Designing a minibinder against the archaeal protein ArsC

This site on ArsC, a protein from Archaea, poses a mixed chemical problem. It consists largely of loops rich in proline, valine and isoleucine, beside a short helical stretch bearing both an acid and a base. A binder has to cover greasy side chains while also accommodating charges and polar backbone groups.

The target sequence: MEKFSILFACIGNSCRSQMAEGIAKHLSKGKASIQSAGTKPEEKVTPFAVQVMKELGIDISHQKPKLITVDMLRVSTHFISMGRGVQESCPVPIGVPNVEDWDLEDPWGKDIQFFRKTRDNIKEKVEHLLKKLLD

The starting design, a helical minibinder of 94 residues: NEGELSEEEKEERERRERREFSLRLFHQLIFDLAEDANYDEVDMAIRRAVEYGLISKEKGRRVRKELRKVRKMGSRERAYRRFKRHVKRVFGIQ

The two are predicted to dock like this:
């Protein structure tokens, strides 16, 4: 099996894609290259995202929103968009062989219970993806 | 509804900005791939750009036609320069 390179994308790169990156890095144990990015990155990961991930024992407070680049697209084997806002606004995942859209509702502006639900949905999808790719 | 029109105008501006960003990424990507003679990947990128509505079917067809011509050339450097010039002309890039 060749090493996989997964790019999680949303507009702000501050909630969904950051949580996905954190979960995927934790579960892949270095067997896959994991990145996240956005088309209009925020300044920092949302505090609620950091909090709900800490509840799982995963520290994403060091992660930073960043702009998607051509180099990320060229090296990625998988492009995962977080949801409808990302689909309407994200760069077309041109040049990436495998594309998925997880259609996750944007938790921005919602309460912490919504962030927990989003985190749990992301965790399930990451587990499924990594099982398919690494098993 | 005047409030909805204001919100729609904000969404339209943001959508336009993200589309412009996506076009810059697309052009950068196909230039990089063409320079490396990764022609199958160039073709895939063009087809996907058409599929997602980033570029028109007509412009996609024209660029893919040129791609088929340049990939037959014996000089990669000349093929790249010809392809890049054609793409810039089709899309109005400086």
């Amino acid at each position: 099996m060749e090493k996989f390179s997964i790019l999680f994308a949303c507009i702000g790169n501050s909630c969904r894609s950051q949580m996905a990156e954190g979960i995927a890095k934790h579960l892949s144990k270095g067997k896959a290259s994991i990145q996240s990015a956005g088309t209009k990155p925020e300044e920092k990961v949302t505090p609620f995202a950091v909090q709900v991930m800490k509840e799982l024992g995963i520290d994403i407070s060091h992660q930073k929103p960043k702009l998607i680049t051509v180099d990320m697209l060229r090296v990625s084997t998988h492009f995962i968009s977080m949801g409808r806002g990302v689909q309407e606004s994200c760069p077309v995942p041109i040049g990436v062989p495998n594309v998925e859209d997880w259609d996750l509702e944007d938790p921005w502006g919602k309460d912490i219970q919504f962030f927990r639900k989003t985190r749990d949905n992301i965790k399930e999808k990451v587990e499924h993806l990594l099982k398919k790719l690494l098993d | 509804n005047e409030g909805e029109l204001s919100e729609e105008e904000k969404e339209e501006r943001e959508r336009r900005e993200r589309r412009e960003f996506s076009l810059r990424l697309f052009h950068q990507l196909i230039f990089d791939l063409a320079e490396d003679a990764n022609y199958d990947e160039v073709d895939m990128a063009i087809r996907r750009a058409v599929e997602y509505g980033l570029i028109s079917k007509e412009k996609g067809r024209r660029v893919r036609k040129e791609l088929r011509k340049v990939r037959k050339m014996g000089s990669r450097e000349r093929a790249y320069r010809r392809f890049k010039r054609h793409v810039k002309r089709v899309f109005g890039i400086q």

A script chose the changes and applied each set to the current lead, the best design up to that point. All structures were computational predictions, and all outcomes came from scoring their interfaces rather than from measurement.

1. The first design carried L25R/F26I in the binder's first helix, where L25 lay against target T69 and P91, and F26 against target I94. It ranked far worse than the start. No reliable bound arrangement emerged, so new contacts could not be read. A charge on a mostly nonpolar patch was a plausible cause, though the smaller side chain at 26 may have contributed.

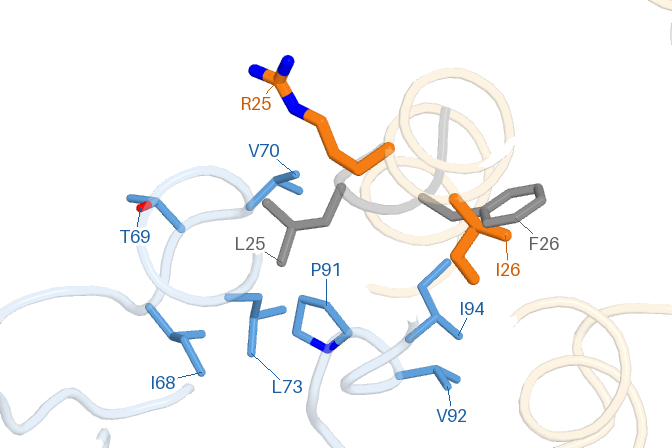
L25R/F26I near target T69, P91 and I94, with old side chains in gray, new ones in orange and target residues in blue. These views use one predicted model apiece and draw its polar contacts as dashes; the text follows the consensus of the predictions, so the two can differ.

2. F21L/Q28F altered the same helix. Binder F21 had covered target T39, L67, I68 and P91, while Q28 touched target V70. The result ranked far worse, and its position on the target was uncertain. Leucine may have been too small to replace the ring, or phenylalanine too bulky at 28.

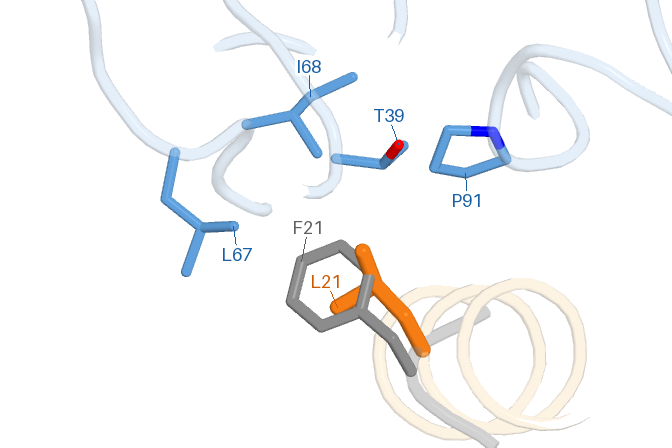
F21L beside target T39, L67, I68 and P91.

3. L25R/L29F replaced two binder leucines, L25 on target T69 and P91, and L29 on target V70, R74 and I94. This too ranked far worse, with no dependable placement. Sharing L25R with design 1 cast suspicion on the arginine, although it was never tried alone.

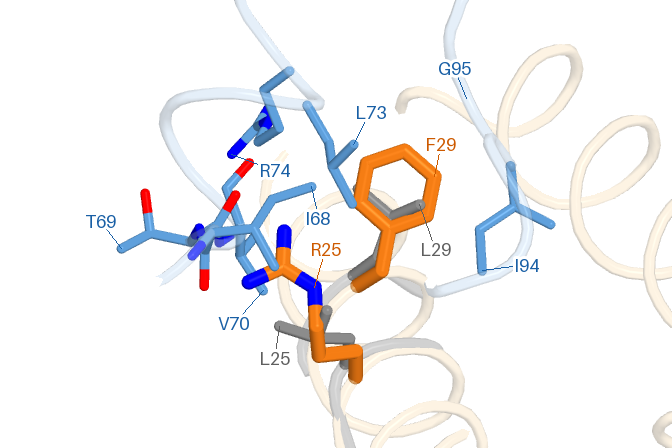
L25R/L29F, overlaid on the earlier design's pose, near target T69, V70, R74 and I94.

4. In F26M/M44F, a ring and a methionine traded places. Binder F26 had touched target I94, and M44, in the second helix, had rested on target G95. The design ranked better and became the current lead. M26 still met I94, while F44 reached target P97 as well as G95. Elsewhere, binder R18 gained a hydrogen bond to the backbone of target E88, and binder R48 lost its bond to target P93. A flat ring suits glycine and proline surfaces, which may explain the gain, but neither change was isolated.

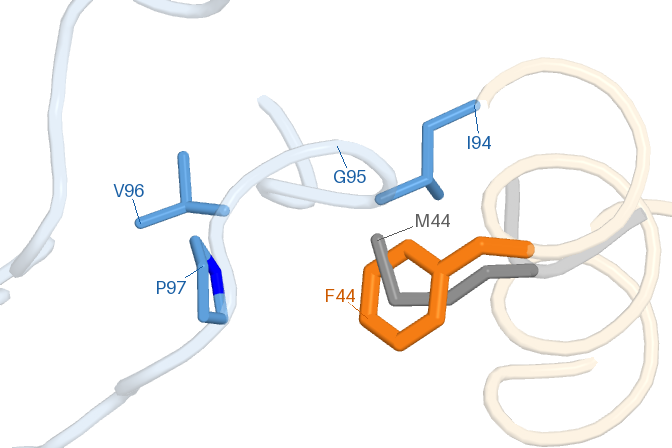
M44F alongside target I94, G95, V96 and P97.

5. Next came D32E/R48Q. Binder D32 sat near the like charge of target D71, while R48, in the second helix, touched target I94 and hydrogen-bonded to the backbone of V96 and P97. The pair ranked better and was carried forward. E32 remained near D71 but touched target V70 and formed a salt bridge with target R74. Q48 kept the I94 contact and bonded to the backbone of target G95 and V96. Binder L54 also met I94, as M26, A45 and A49 left it. The longer acid's reach, the amide's fit to the loop, or both may have helped.

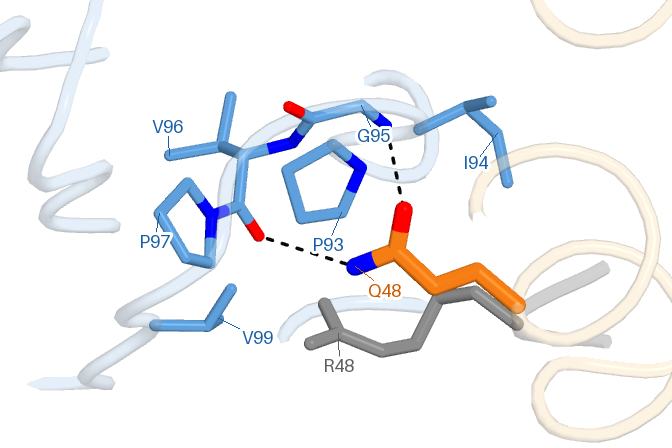
R48Q beside the target loop from P93 to P97.

6. R18K/L54V made two conservative swaps. In the first helix, binder R18 touched target I11 and held target E88 by a salt bridge and a backbone hydrogen bond. L54, in a binder loop, lay on target V92 and I94. The design ranked worse. V54 kept those partners, but K18 touched target I11 and C90 and let go of E88. Lysine probably could not reproduce the bonding of arginine's broad, forked tip.

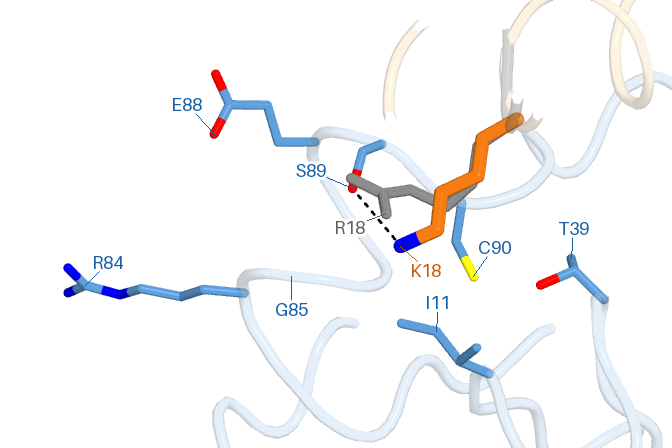
R18K with target I11, E88, S89 and C90.

7. R15E/A37G reversed the charge of binder R15, a first-helix salt bridge partner of target E88, and trimmed A37, a loop residue with no lasting target contact. The ranking was essentially unchanged, and the current lead stayed. Neither new residue engaged the target steadily, suggesting that this salt bridge was dispensable, as exposed ones often are.

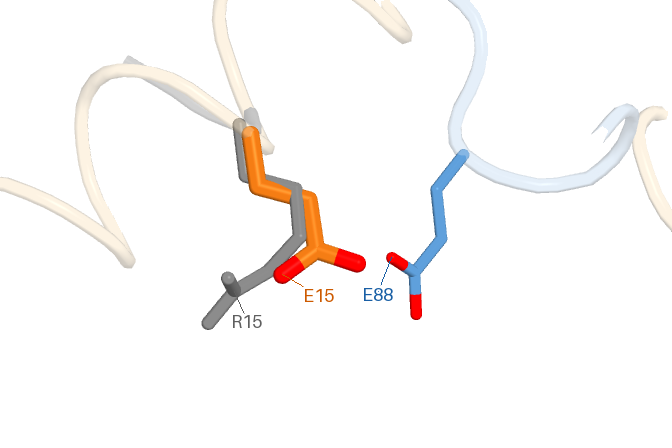
R15E and target E88.

8. E11I/L33F changed two distant parts of the first helix. Binder E11 had no regular partner, and L33 leaned on target R74. This combination ranked worse. I11 found no partner either, F33 still touched R74, and binder L25 lost contact with target T69. The larger ring may have nudged the helix, but the contacts offered little explanation.

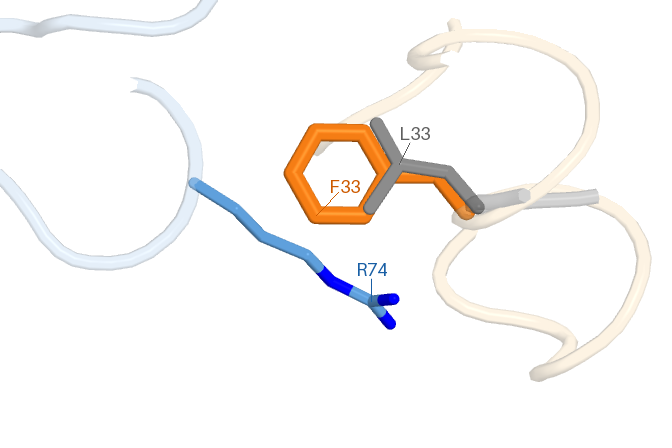
L33F next to target R74.

9. F44V/A45P changed neighbours in the binder's second helix, where F44 covered target G95 and P97 and A45 grazed target I94. It ranked far worse than the current lead. V44 reached only G95, and P45 merely brushed I94 and G95. Losing the ring could have been costly, and so could inserting proline, which lacks the backbone NH that a helix uses for hydrogen bonding.

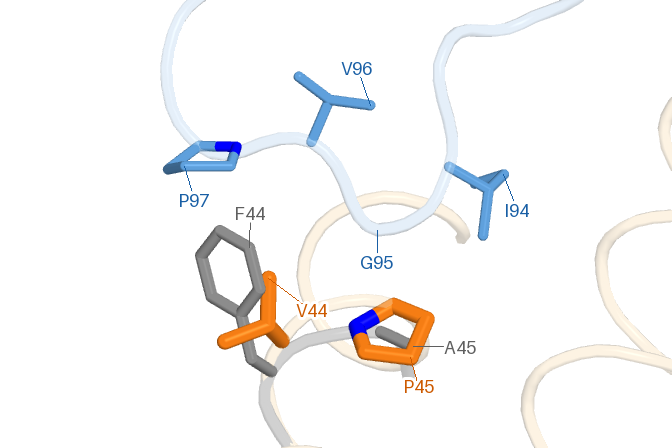
F44V/A45P by target I94, G95, V96 and P97.

10. With F44I/Y52I, isoleucine replaced two rings of the second helix: F44, on target G95 and P97, and Y52, on target V92, P93 and I94. A far worse ranking followed. I44 had no stable contact, I52 touched target V86 and V92, and binder Q48 and L54 both lost I94. Short, branched side chains seemed unable to cover this loop as the rings had.

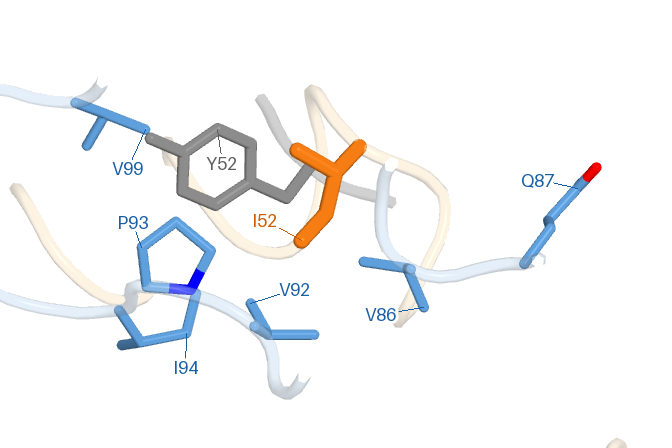
Y52I among target V86, V92, P93 and I94.

11. R18K/L33W replaced binder R18, the partner of target I11 and E88, and L33, which lay on target R74. The design ranked worse. K18 bonded to the backbone of target Q87 and E88 but lacked the salt bridge and the I11 contact. W33 touched target R74 and G95, while binder D36 lost its salt bridge to R74. Together with designs 6 and 8, this hinted that lysine at 18 and extra bulk at 33 could each carry a cost.

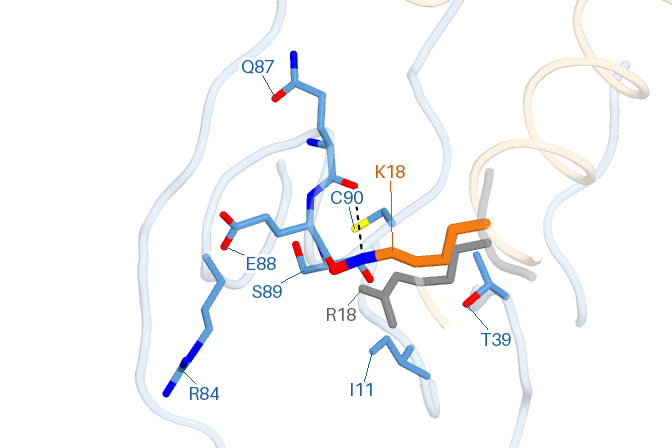
R18K near target I11, Q87 and E88.

12. L25F/E32Y put two rings on the first helix. Binder L25 had nestled among target I68, T69, V70 and L73, and E32 had touched target V70 and paired with R74. The variant ranked far worse and could not be placed with confidence. Crowding at 25 and removal of the acid at 32 were both plausible reasons.

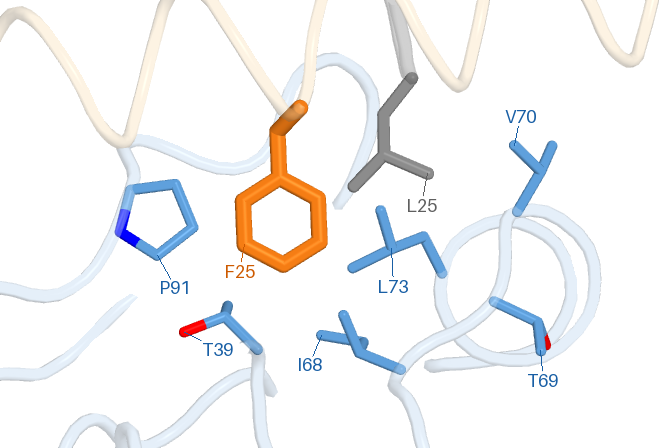
L25F among target I68, T69, V70 and L73.

13. L25F/Q48M changed that same leucine along with binder Q48, which touched target I94 and bonded to the backbone of G95 and V96. Again the design ranked far worse, with no trustworthy arrangement to inspect. Phenylalanine may have overfilled the leucine's niche, and methionine's side chain could not donate glutamine's hydrogen bonds.

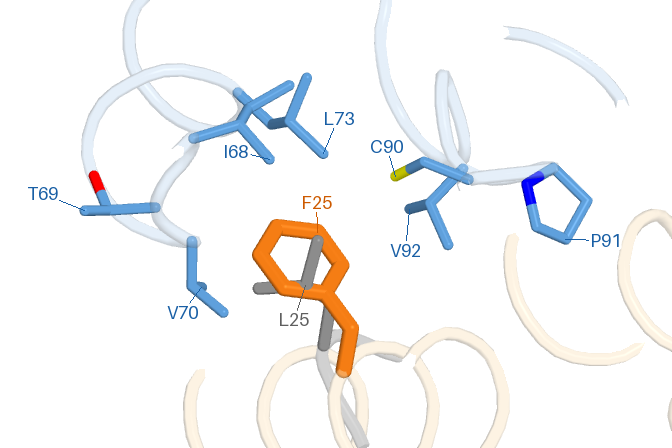
L25F with target I68, V70, L73 and P91.

14. E11D/Q48M shortened binder E11, which had no steady partner, and replaced the amide that bonded to target G95 and V96. It ranked far worse. D11 stayed unengaged, and M48 lay against target I94 and G95 without hydrogen bonds. Binder F21 also lost target P91, and binder S22 lost its bond to the backbone of target V92. Q48M was the likelier cause, since covering backbone polar groups without bonding to them is usually costly.

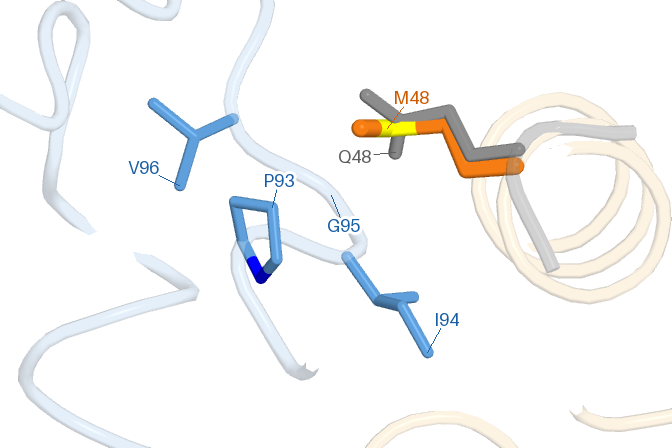
Q48M beside target P93, I94, G95 and V96.

15. R15N/Q48Y exchanged binder R15, paired with target E88, and Q48, bonded to the target backbone at G95 and V96. This design ranked far worse, and its placement was unresolved. Because design 7 had tolerated losing R15, suspicion fell on tyrosine, perhaps too large and rigid to stand in for the amide.

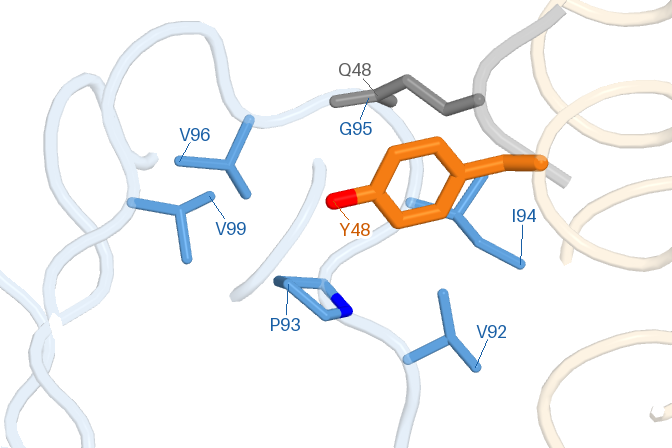
Q48Y with the target loop from V92 to V96.

16. S22L/D36E enlarged two residues of the first helix. Binder S22 had hydrogen-bonded to the backbone of target V92, and D36 had formed a salt bridge with target R74. The design ranked better and took over as the current lead. L22 gave up that hydrogen bond and settled against target T39, while E36 kept the salt bridge. Binder Q48 added a bond to the backbone of target P93 and binder M26 regained target I94, though binder F21, L33 and Y52 lost some packing. A small shift in the fit may have helped, but the two changes could not be separated.

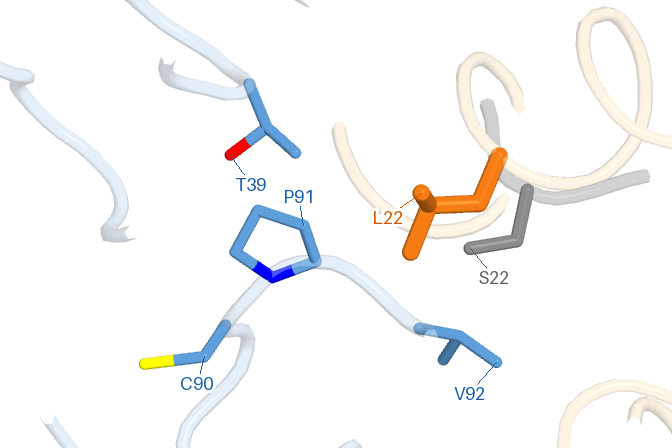
S22L near target T39, C90, P91 and V92.

17. Y52R/H86F replaced binder Y52, resting on target V92 and P93, and H86, a fourth-helix residue without lasting target contact. The pair ranked far worse. R52 touched only V92, F86 found no partner, and binder Q48 lost its bond to P93. As in design 10, removing the ring from that proline probably hurt, although F86 might have affected the binder's own fold.

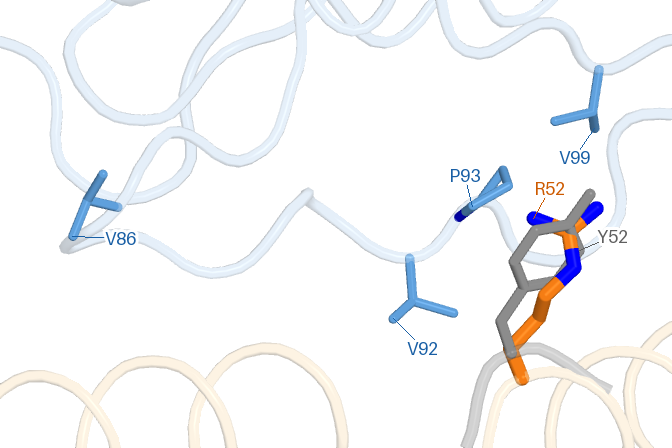
Y52R with target V86, V92, P93 and V99.

The best design overall was design 16, which ranked far better than the start and had a confidently predicted interface. It carried S22L/F26M/D32E/D36E/M44F/R48Q.

Its sequence: NEGELSEEEKEERERRERREFLLRLMHQLIFELAEEANYDEVDFAIRQAVEYGLISKEKGRRVRKELRKVRKMGSRERAYRRFKRHVKRVFGIQ

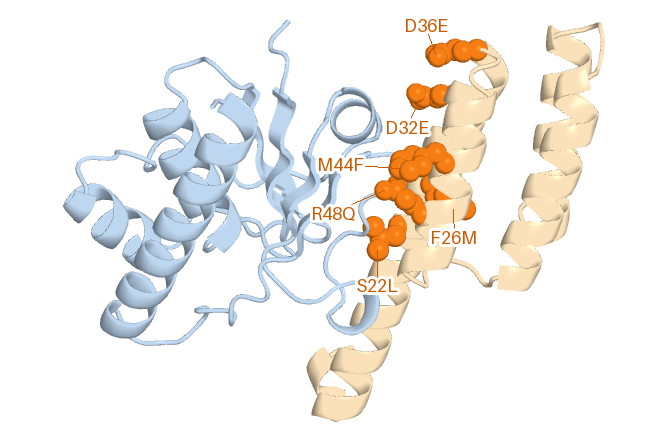
The whole final complex, with the target in pale blue, the binder in pale orange and side chains that differ from the start as orange spheres.

Along the binder's first helix, the predictions favored a closely fitted nonpolar stripe: F21 on target T39, L67 and I68, L22 on target T39, L25 among target I68, T69, V70 and L73, and L29 between target V70 and I94. Charged residues flanked it, with glutamates at binder positions 32 and 36 facing target R74, and arginine apparently preferred to lysine at 18.

Against the target loop from V92 to P97, they favored aromatic rings at binder positions 44 and 52, with a glutamine between them at 48 to hydrogen-bond to the backbone. Since changes always came in pairs, the preferences at single positions remain inferences. For predicted binding, the things to avoid were arginine or a ring at 25, bulky aromatics at 33, methionine or tyrosine at 48, proline within the second helix, and loss of the rings at 21, 44 or 52.